# Fitting a minibinder to a TetR family regulator

The starting design is a 72-residue minibinder with three helices, the first of which lies along a largely hydrophobic surface of its target, a TetR family transcriptional regulator from Gammaproteobacteria.

Target sequence: MNQHKILESRFPGRRAGLKREILEHALHCFNELGVESTTIDVIKARCETSVGAIYHHFGNKEGILSALFFAAQDDQRLHLAQSLAISNSLRDVVSAIISSYLDWVVENPEWAKFLYQARASVAKGPFKEELNDRNLKGFREIRAKLLSFENETTDIVQSFELLPSLIIGPSENYCRAWLADRVQTSPLDYREEFSESAWRSLQR

Starting binder sequence: STPGFNDDPLAVILYLISFLAYKKIKRKGGSNVEKKLKKLDEAFDNLMKVYNSGGSDEEFYQALRDFQDVVR

Predicted complex (target, then binder):
């Protein structure tokens, strides 16, 4: 499982060990019981720690949710940034979005399950302004990379509201089915099919 | 739920959308390019705030429409 790597990257060092332990158990609880049914007491029961320590590090359940959500989101964004570094065209960027998503889900299935359920609950957490500032900085860096494609002439004419459904919709639907054991073939075996389908859907 | 809409991959696609909008403004040119690009950055900041706040789908799509309107 890759949950230790994500948490170690986000909360490094010996002094964050208890924080990482609490988060590891919380991730399992949220996936097993659902967000609504998981309480601080349930998480404490899985940890060798006190309610006081959990409150000290995270405040409340929403603090725990936010910490998990942003750790996963930062890892996904780093994973995409690595794929974008080698992209040289808009088609490469579309492929990078899809491939980085598929790779990330297959490498981090427990985290992916968590993210599918957590979005609405997390938005009320204490980190939204800091995340927005980080997202804006990340956006400008990605935009600068995209603008470096001096010979890119492709024009995507579809409405912006349609683009998420065309680009990532099929991949996400397959990953949800795969995580639920409704299909057996790894999403990675279909990387090229999803990328080519998405690119064709953007052409006109 | 809408694929990619309330998920982490959606933020990545919003970056692509912002690029497409930026490029369209630059291609049109004209005397108002810098003003439009400033409005684009402001609209994107608002879109990301709505996205990160977990607002309703209606709020998100309204912010996305407002972002699109800057390109006009």
């Amino acid at each position: 499982m890759n949950q230790h790597k994500i948490l170690e990257s986000r909360f490094p060092g010996r002094r964050a060990g208890l924080k990482r332990e609490i988060l590891e158990h919380a991730l399992h609880c949220f996936n097993e019981l659902g967000v609504e049914s998981t309480t601080i007491d349930v998480i404490k029961a899985r940890c060798e720690t006190s309610v006081g320590a959990i409150y000290h590090h995270f405040g409340n359940k929403e603090g725990i949710l936010s910490a998990l959500f942003f750790a996963a989101q930062d890892d996904q964004r780093l994973h995409l940034a690595q794929s974008l570094a080698i992209s040289n065209s808009l088609r490469d960027v579309v492929s990078a979005i899809i491939s980085s998503y598929l790779d990330w889900v297959v490498e981090n299935p427990e985290w992916a399950k968590f993210l599918y359920q957590a979005r609405a609950s997390v938005a009320k957490g204490p980190f939204k302004e800091e995340l927005n500032d980080r997202n804006l900085k990340g956006f400008r860096e990605i935009r600068a990379k995209l603008l470096s494609f001096e010979n890119e002439t492709t024009d995507i004419v579809q409405s912006f509201e349609l683009l998420p459904s065309l680009i990532i919709g099929p991949s996400e639907n397959y990953c949800r089915a795969w995580l639920a054991d409704r299909v057996q073939t790894s999403p990675l075996d279909y990387r090229e099919e999803f990328s080519e389908s998405a690119w064709r859907s953007l052409q006109r | 739920s809408t694929p990619g809409f309330n998920d982490d991959p959606l933020a990545v696609i919003l970056y692509l959308i912002s690029f497409l909008a930026y490029k369209k403004i630059k291609r049109k040119g004209g005397s108002n390019v810098e003003k439009k690009l400033k409005k684009l950055d402001e609209a994107f900041d608002n879109l990301m705030k709505v996205y990160n706040s977990g607002g309703s789908d209606e709020e998100f799509y309204q912010a996305l429409r407002d972002f699109q309107d800057v390109v006009r």

Binder helix 1 reaches from target Q73 and Y101 at one end to the target loop around D155 at the other. Helix 2 sits beside target N135, F139 and R143, while helix 3 covers target F160 and E161. However plausible, the structures and binding effects described here are all predictions, not measurements.

Each variant is built on the working design, meaning the best so far, and compared with it. Substitutions always refer to the binder.

1. Is complex formation favoured or disfavoured by L10->A? Disfavoured, the prediction says. On binder helix 1, L10 rests against target P164, whereas alanine finds no lasting partner. Shortening the side chain probably removes useful hydrophobic contact, and the working design keeps its leucine.

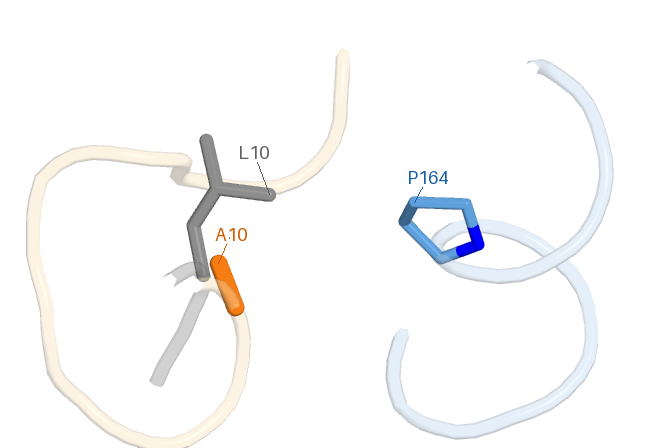
L10->A beside target P164, with the old side chain in gray, the new one in orange and target residues in blue. In every panel, a dashed line is a polar contact in that particular model; the text counts only contacts that most of the models share.

2. Is the L20->I/K24->R variant a stronger binder? No, it is predicted to be weaker. On helix 1, isoleucine keeps leucine's contact with target I156, and arginine reaches target Q158 where lysine had no regular partner. But the binder shifts, and despite new polar contacts from helix 3, its D8 loses touch with target Q73 and Q76. Neither substitution can be blamed alone, and both are dropped.

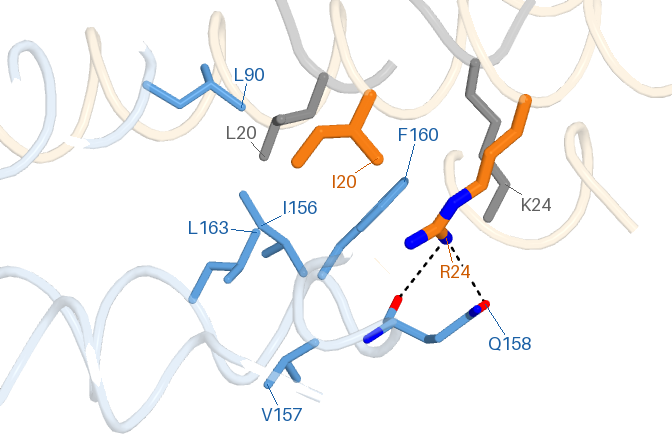
L20->I/K24->R with target L90, I156, Q158 and F160.

3. Does M48->A make this a better binder? No, a worse one in the model. M48 on helix 2 leans on target N135, a contact that alanine cannot maintain. Binder D8 also loses its hydrogen bond to target Q73, so the long methionine may help seat more than its own helix. M48 stays.

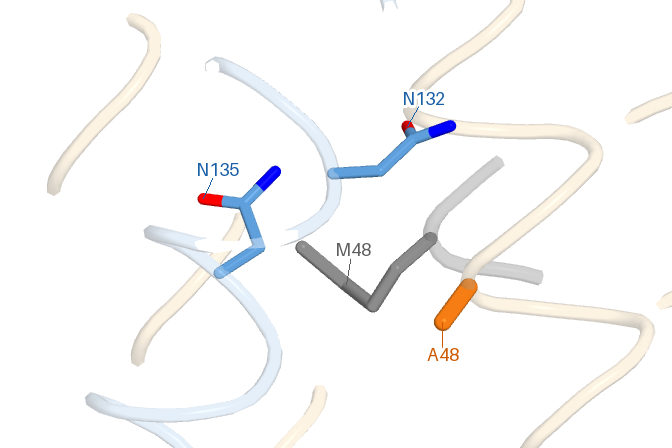
M48->A near target N132 and N135.

4. Is D45->K positive, negative or null for predicted affinity? Null, most likely. This helix 2 position only grazes target L136 with either side chain, which may be why reversing its charge matters so little. Elsewhere, binder F5 meets target I168 and E172, and binder R65 forms a salt bridge with target E161, without any net benefit. The working design is unchanged.

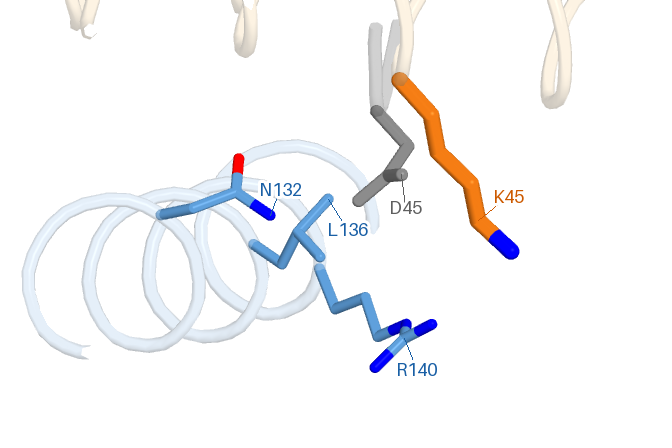
D45->K with target N132, L136 and R140.

5. If we swap in K23->Y, does the binder hold onto the target any differently? Yes, it is expected to hold less well. Tyrosine, like lysine, hydrogen-bonds from helix 1 to the backbone of target E152. Binder K24 and Q68 gain hydrogen bonds to target Q158, while Q68 loses one to target S159. These exchanges do not clearly explain the decline, and the lysine is retained.

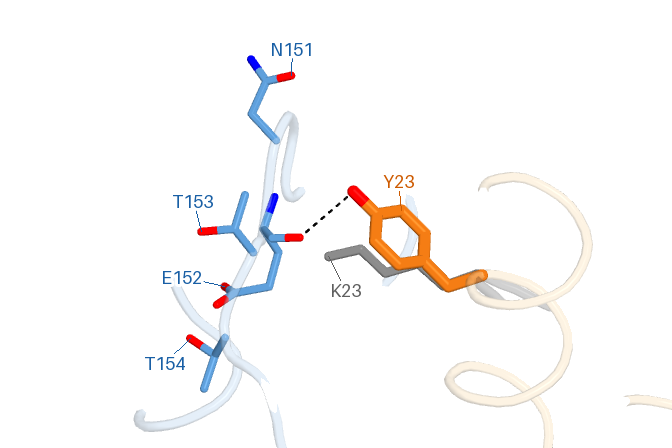
K23->Y alongside target N151, E152, T153 and T154.

6. Would A21->F count as an affinity-maturing change? No, it sharply erodes predicted affinity. A21 on helix 1 sits against target F160, and with phenylalanine there the binder can no longer be placed reliably. Binder I17, L64 and F67 already surround that target ring, so there is probably no room for another. Alanine remains.

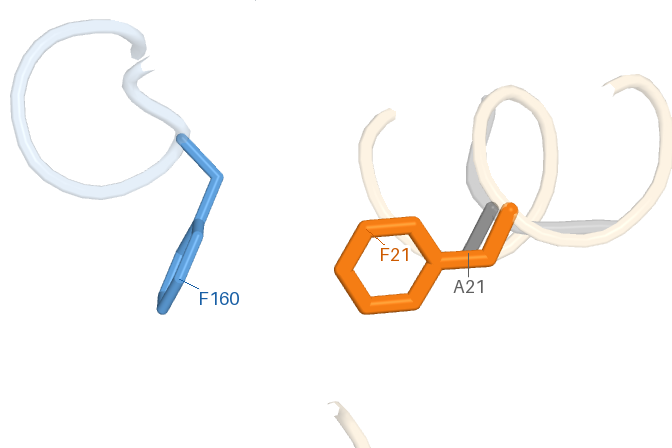
A21->F next to target F160.

7. Does D8->N/I13->S favour or disfavour complex formation? It strongly disfavours it in the model. In the working design, D8 touches target Q73 and Q76, while I13, also on helix 1, nestles among target I97, P164, I167 and I168. The variant yields no trustworthy bound arrangement. A small polar serine seems ill suited to that hydrophobic patch, though this pair alone cannot separate the two effects. It is set aside.

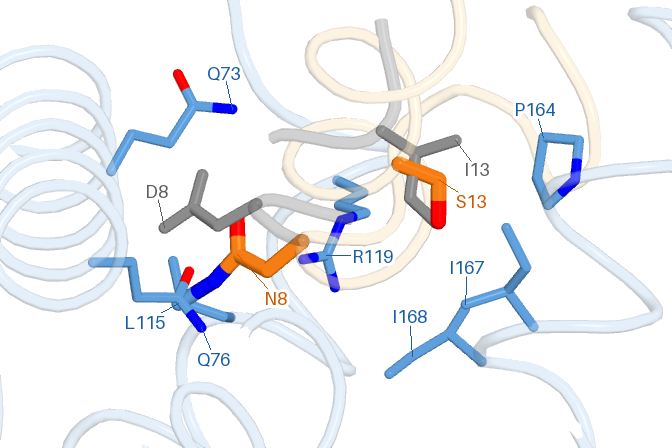
D8->N/I13->S with target Q73, Q76, P164, I167 and I168.

8. Is the N52->V/S53->W variant a stronger binder? No, its computed binding is weaker. At the end of helix 2, valine keeps the contact with target L131 but cannot reproduce asparagine's hydrogen bond to target N135. Tryptophan lies against target K128, where serine only brushed target A123 and K124. Binder Q68 also loses its hydrogen bond to target S159. The polar losses may outweigh the added bulk, and neither substitution is kept.

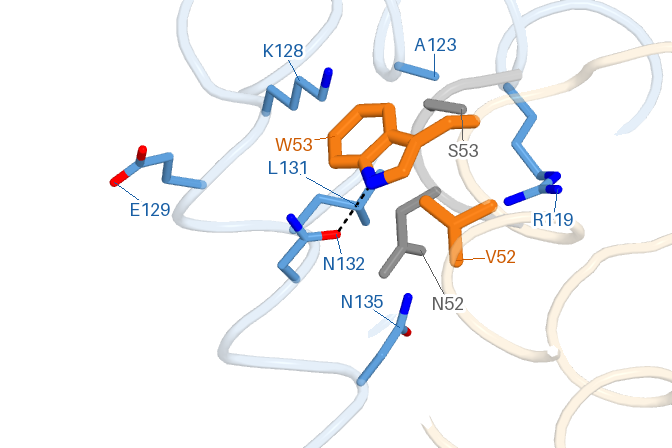
N52->V/S53->W near target A123, K128, L131 and N135.

9. Does D8->N alone make this a better binder? Yes, a far better one by prediction. Near the start of helix 1, aspartate hydrogen-bonded to target Q73. Asparagine bonds to that residue's backbone and to target Q76, and also contacts target R77 and F139. A neutral amide can both donate and accept hydrogen bonds and is easier to bury than a charge, which may explain the gain. The binder shifts too, bringing its F5 onto target P164, S165 and I168 while its R27 loses a salt bridge to target D155. This becomes the working design, and it points to I13->S as the likely problem in variant 7.

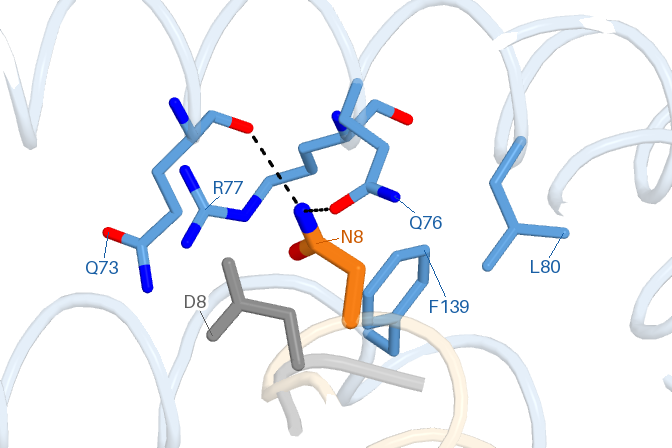
D8->N with target Q73, Q76, R77 and F139, the old binder overlaid on the new pose.

10. Should F44->Q be rated positive, negative or null for affinity? Strongly negative, going by the model. In the new working design, F44 on helix 2 only skims target R143, and glutamine makes no persistent contact. Binder Y15 and M48 both lose their interactions with target L136. Direct contacts hardly account for so large a drop, but the ring may brace the binder's own helices. F44 stays.

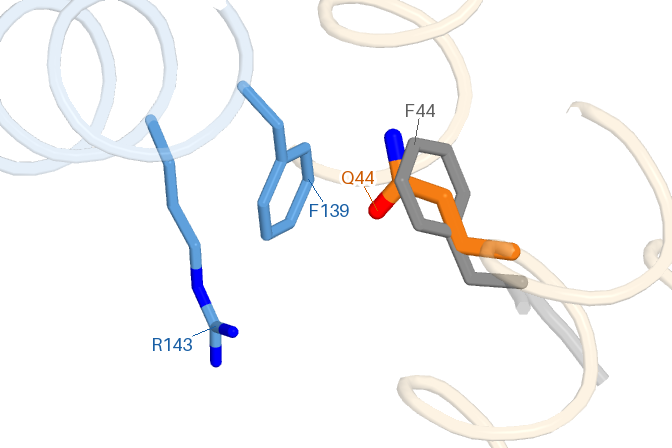
F44->Q beside target F139 and R143.

11. With P9->M/N52->S swapped in, does the binder hold on any differently? Yes, it is predicted to hold on better. On helix 1, proline touched target Y101 and I168, and methionine keeps these while extending to target Q76, L80 and I97. On helix 2, serine gives up asparagine's hydrogen bonds to target N132 and N135, but still touches both and adds target L136. Binder D7 gains a hydrogen bond to target N135. Fuller occupation of a mostly hydrophobic pocket by methionine is a plausible explanation, although the two substitutions are not tested separately. Both join the working design.

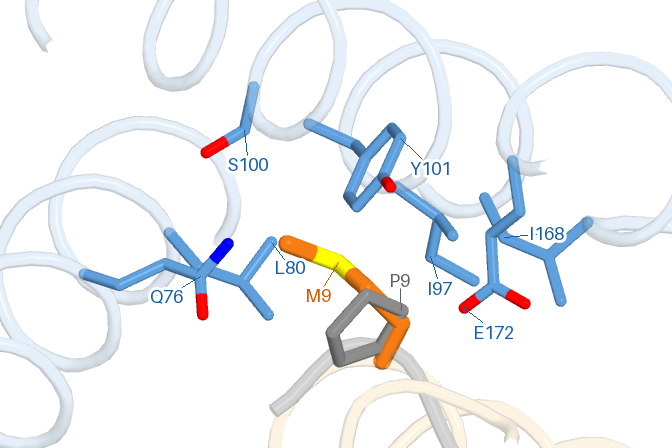
P9->M among target Q76, L80, I97, Y101 and I168.

12. Would M9->P/Y15->A mature affinity? No, modelled affinity erodes. Both positions lie on helix 1. Proline falls back to touching just target Y101 and I168, while alanine keeps tyrosine's contacts with target I142 and R143 but loses target F139. Either loss of hydrophobic coverage could be responsible, and the working design keeps M9 and Y15.

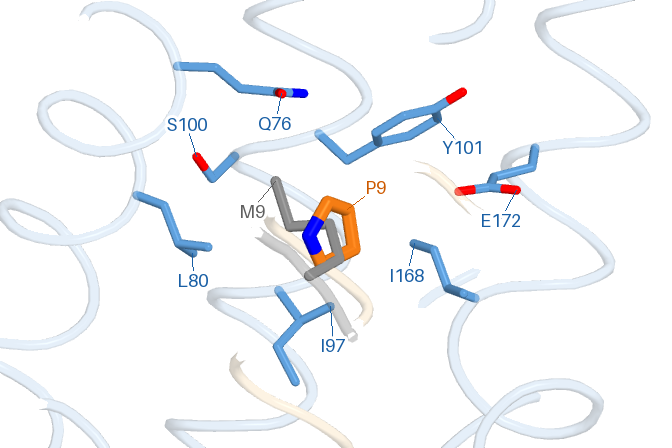
M9->P with target Q76, L80, I97, Y101 and I168.

13. Is complex formation favoured or disfavoured by F19->Y? Neither, as predicted formation is about the same. Both rings reach from helix 1 to target L90, L146 and L147, although tyrosine loses contact with target E152. The shared aromatic ring seems to do the work, with no net help from the hydroxyl. F19 is left in place.

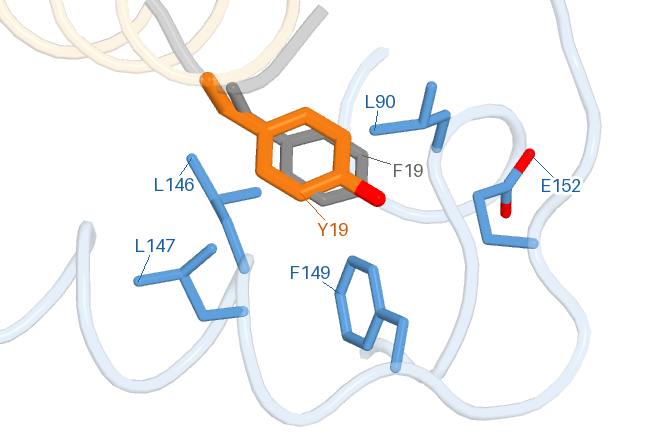
F19->Y among target L90, L146, L147 and E152.

14. Is the G54->M variant a stronger binder? No, it is expected to bind about as well. In the loop after helix 2, glycine scarcely meets target N132, whereas methionine reaches target R119, A123 and L131. The added contact brings no clear gain, perhaps because ordering a long side chain or replacing a loop glycine has its own cost. Glycine stays.

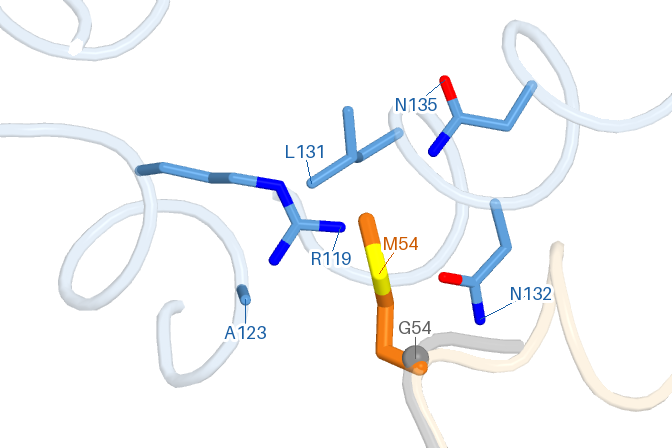
G54->M near target R119, A123, L131 and N132.

15. Does I13->N make this a better binder? No, a far worse one in the prediction. From helix 1, isoleucine contacts target P164, I167 and I168, but asparagine retains only P164. Binder M9 also loses target Q76 and L80. As with serine in variant 7, a polar side chain appears to be a poor match for this hydrophobic patch. I13 is kept.

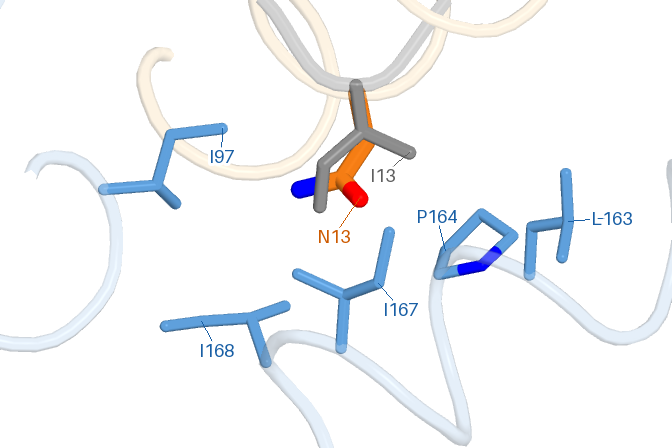
I13->N with target I97, L163, P164, I167 and I168.

16. Is L20->R positive, negative or null for computed affinity? Negative, by a wide margin. L20 on helix 1 fits against target L90, T154 and I156. Arginine trades those contacts for a salt bridge with target D155, and the binder shifts, its F5 leaving target P164 and S165. The charge pair apparently cannot make up for the lost hydrophobic fit, so leucine remains.

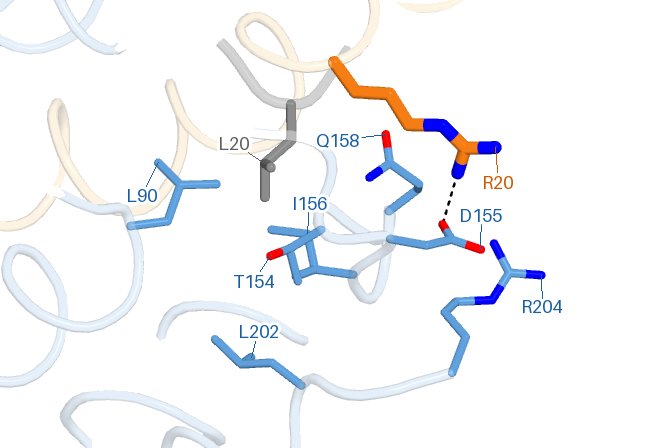
L20->R beside target L90, T154, D155 and I156.

The best design overall is variant 11, which carries D8->N/P9->M/N52->S relative to the start. It is predicted to bind far better than the starting design, and its interface is modelled with confidence.

Final binder sequence: STPGFNDNMLAVILYLISFLAYKKIKRKGGSNVEKKLKKLDEAFDNLMKVYSSGGSDEEFYQALRDFQDVVR

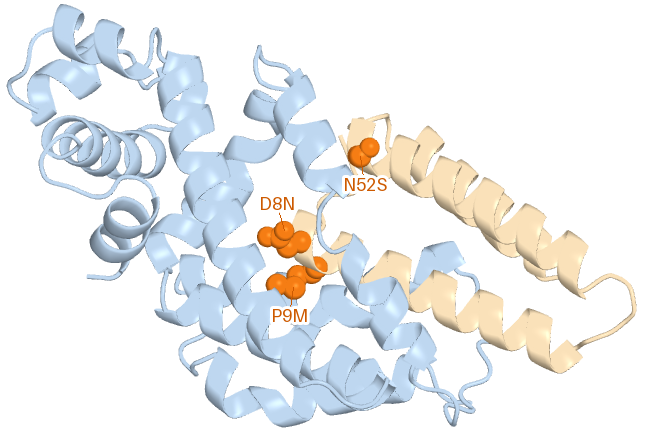
The whole final complex, with the target in pale blue, the binder in pale orange and the side chains from D8->N/P9->M/N52->S as orange spheres.

For this target, the predictions favour a binder whose first helix presents a well-fitted hydrophobic face. That means isoleucine at binder position 13 against target P164, I167 and I168, leucine at 10 against target P164, and leucine at 20 against target L90 and I156. Either phenylalanine or tyrosine serves at binder position 19, while position 21 is best kept small where helices 1 and 3 enclose target F160.

The clearest predicted gain comes from a neutral amide in place of an acid at binder position 8, beside target Q73 and Q76. Methionine at binder position 9 and serine at 52 are favoured as a pair. The models also support keeping binder K23, M48 and especially F44, even though the last two make no steady target contact in the final complex.

The changes to avoid, by these predictions, are polar side chains at binder positions 13 and 44, arginine at 20 and a bulky ring at 21. A charge reversal at binder position 45 or extra contact from position 54 offers no expected benefit, so the fit of helix 1 deserves attention first.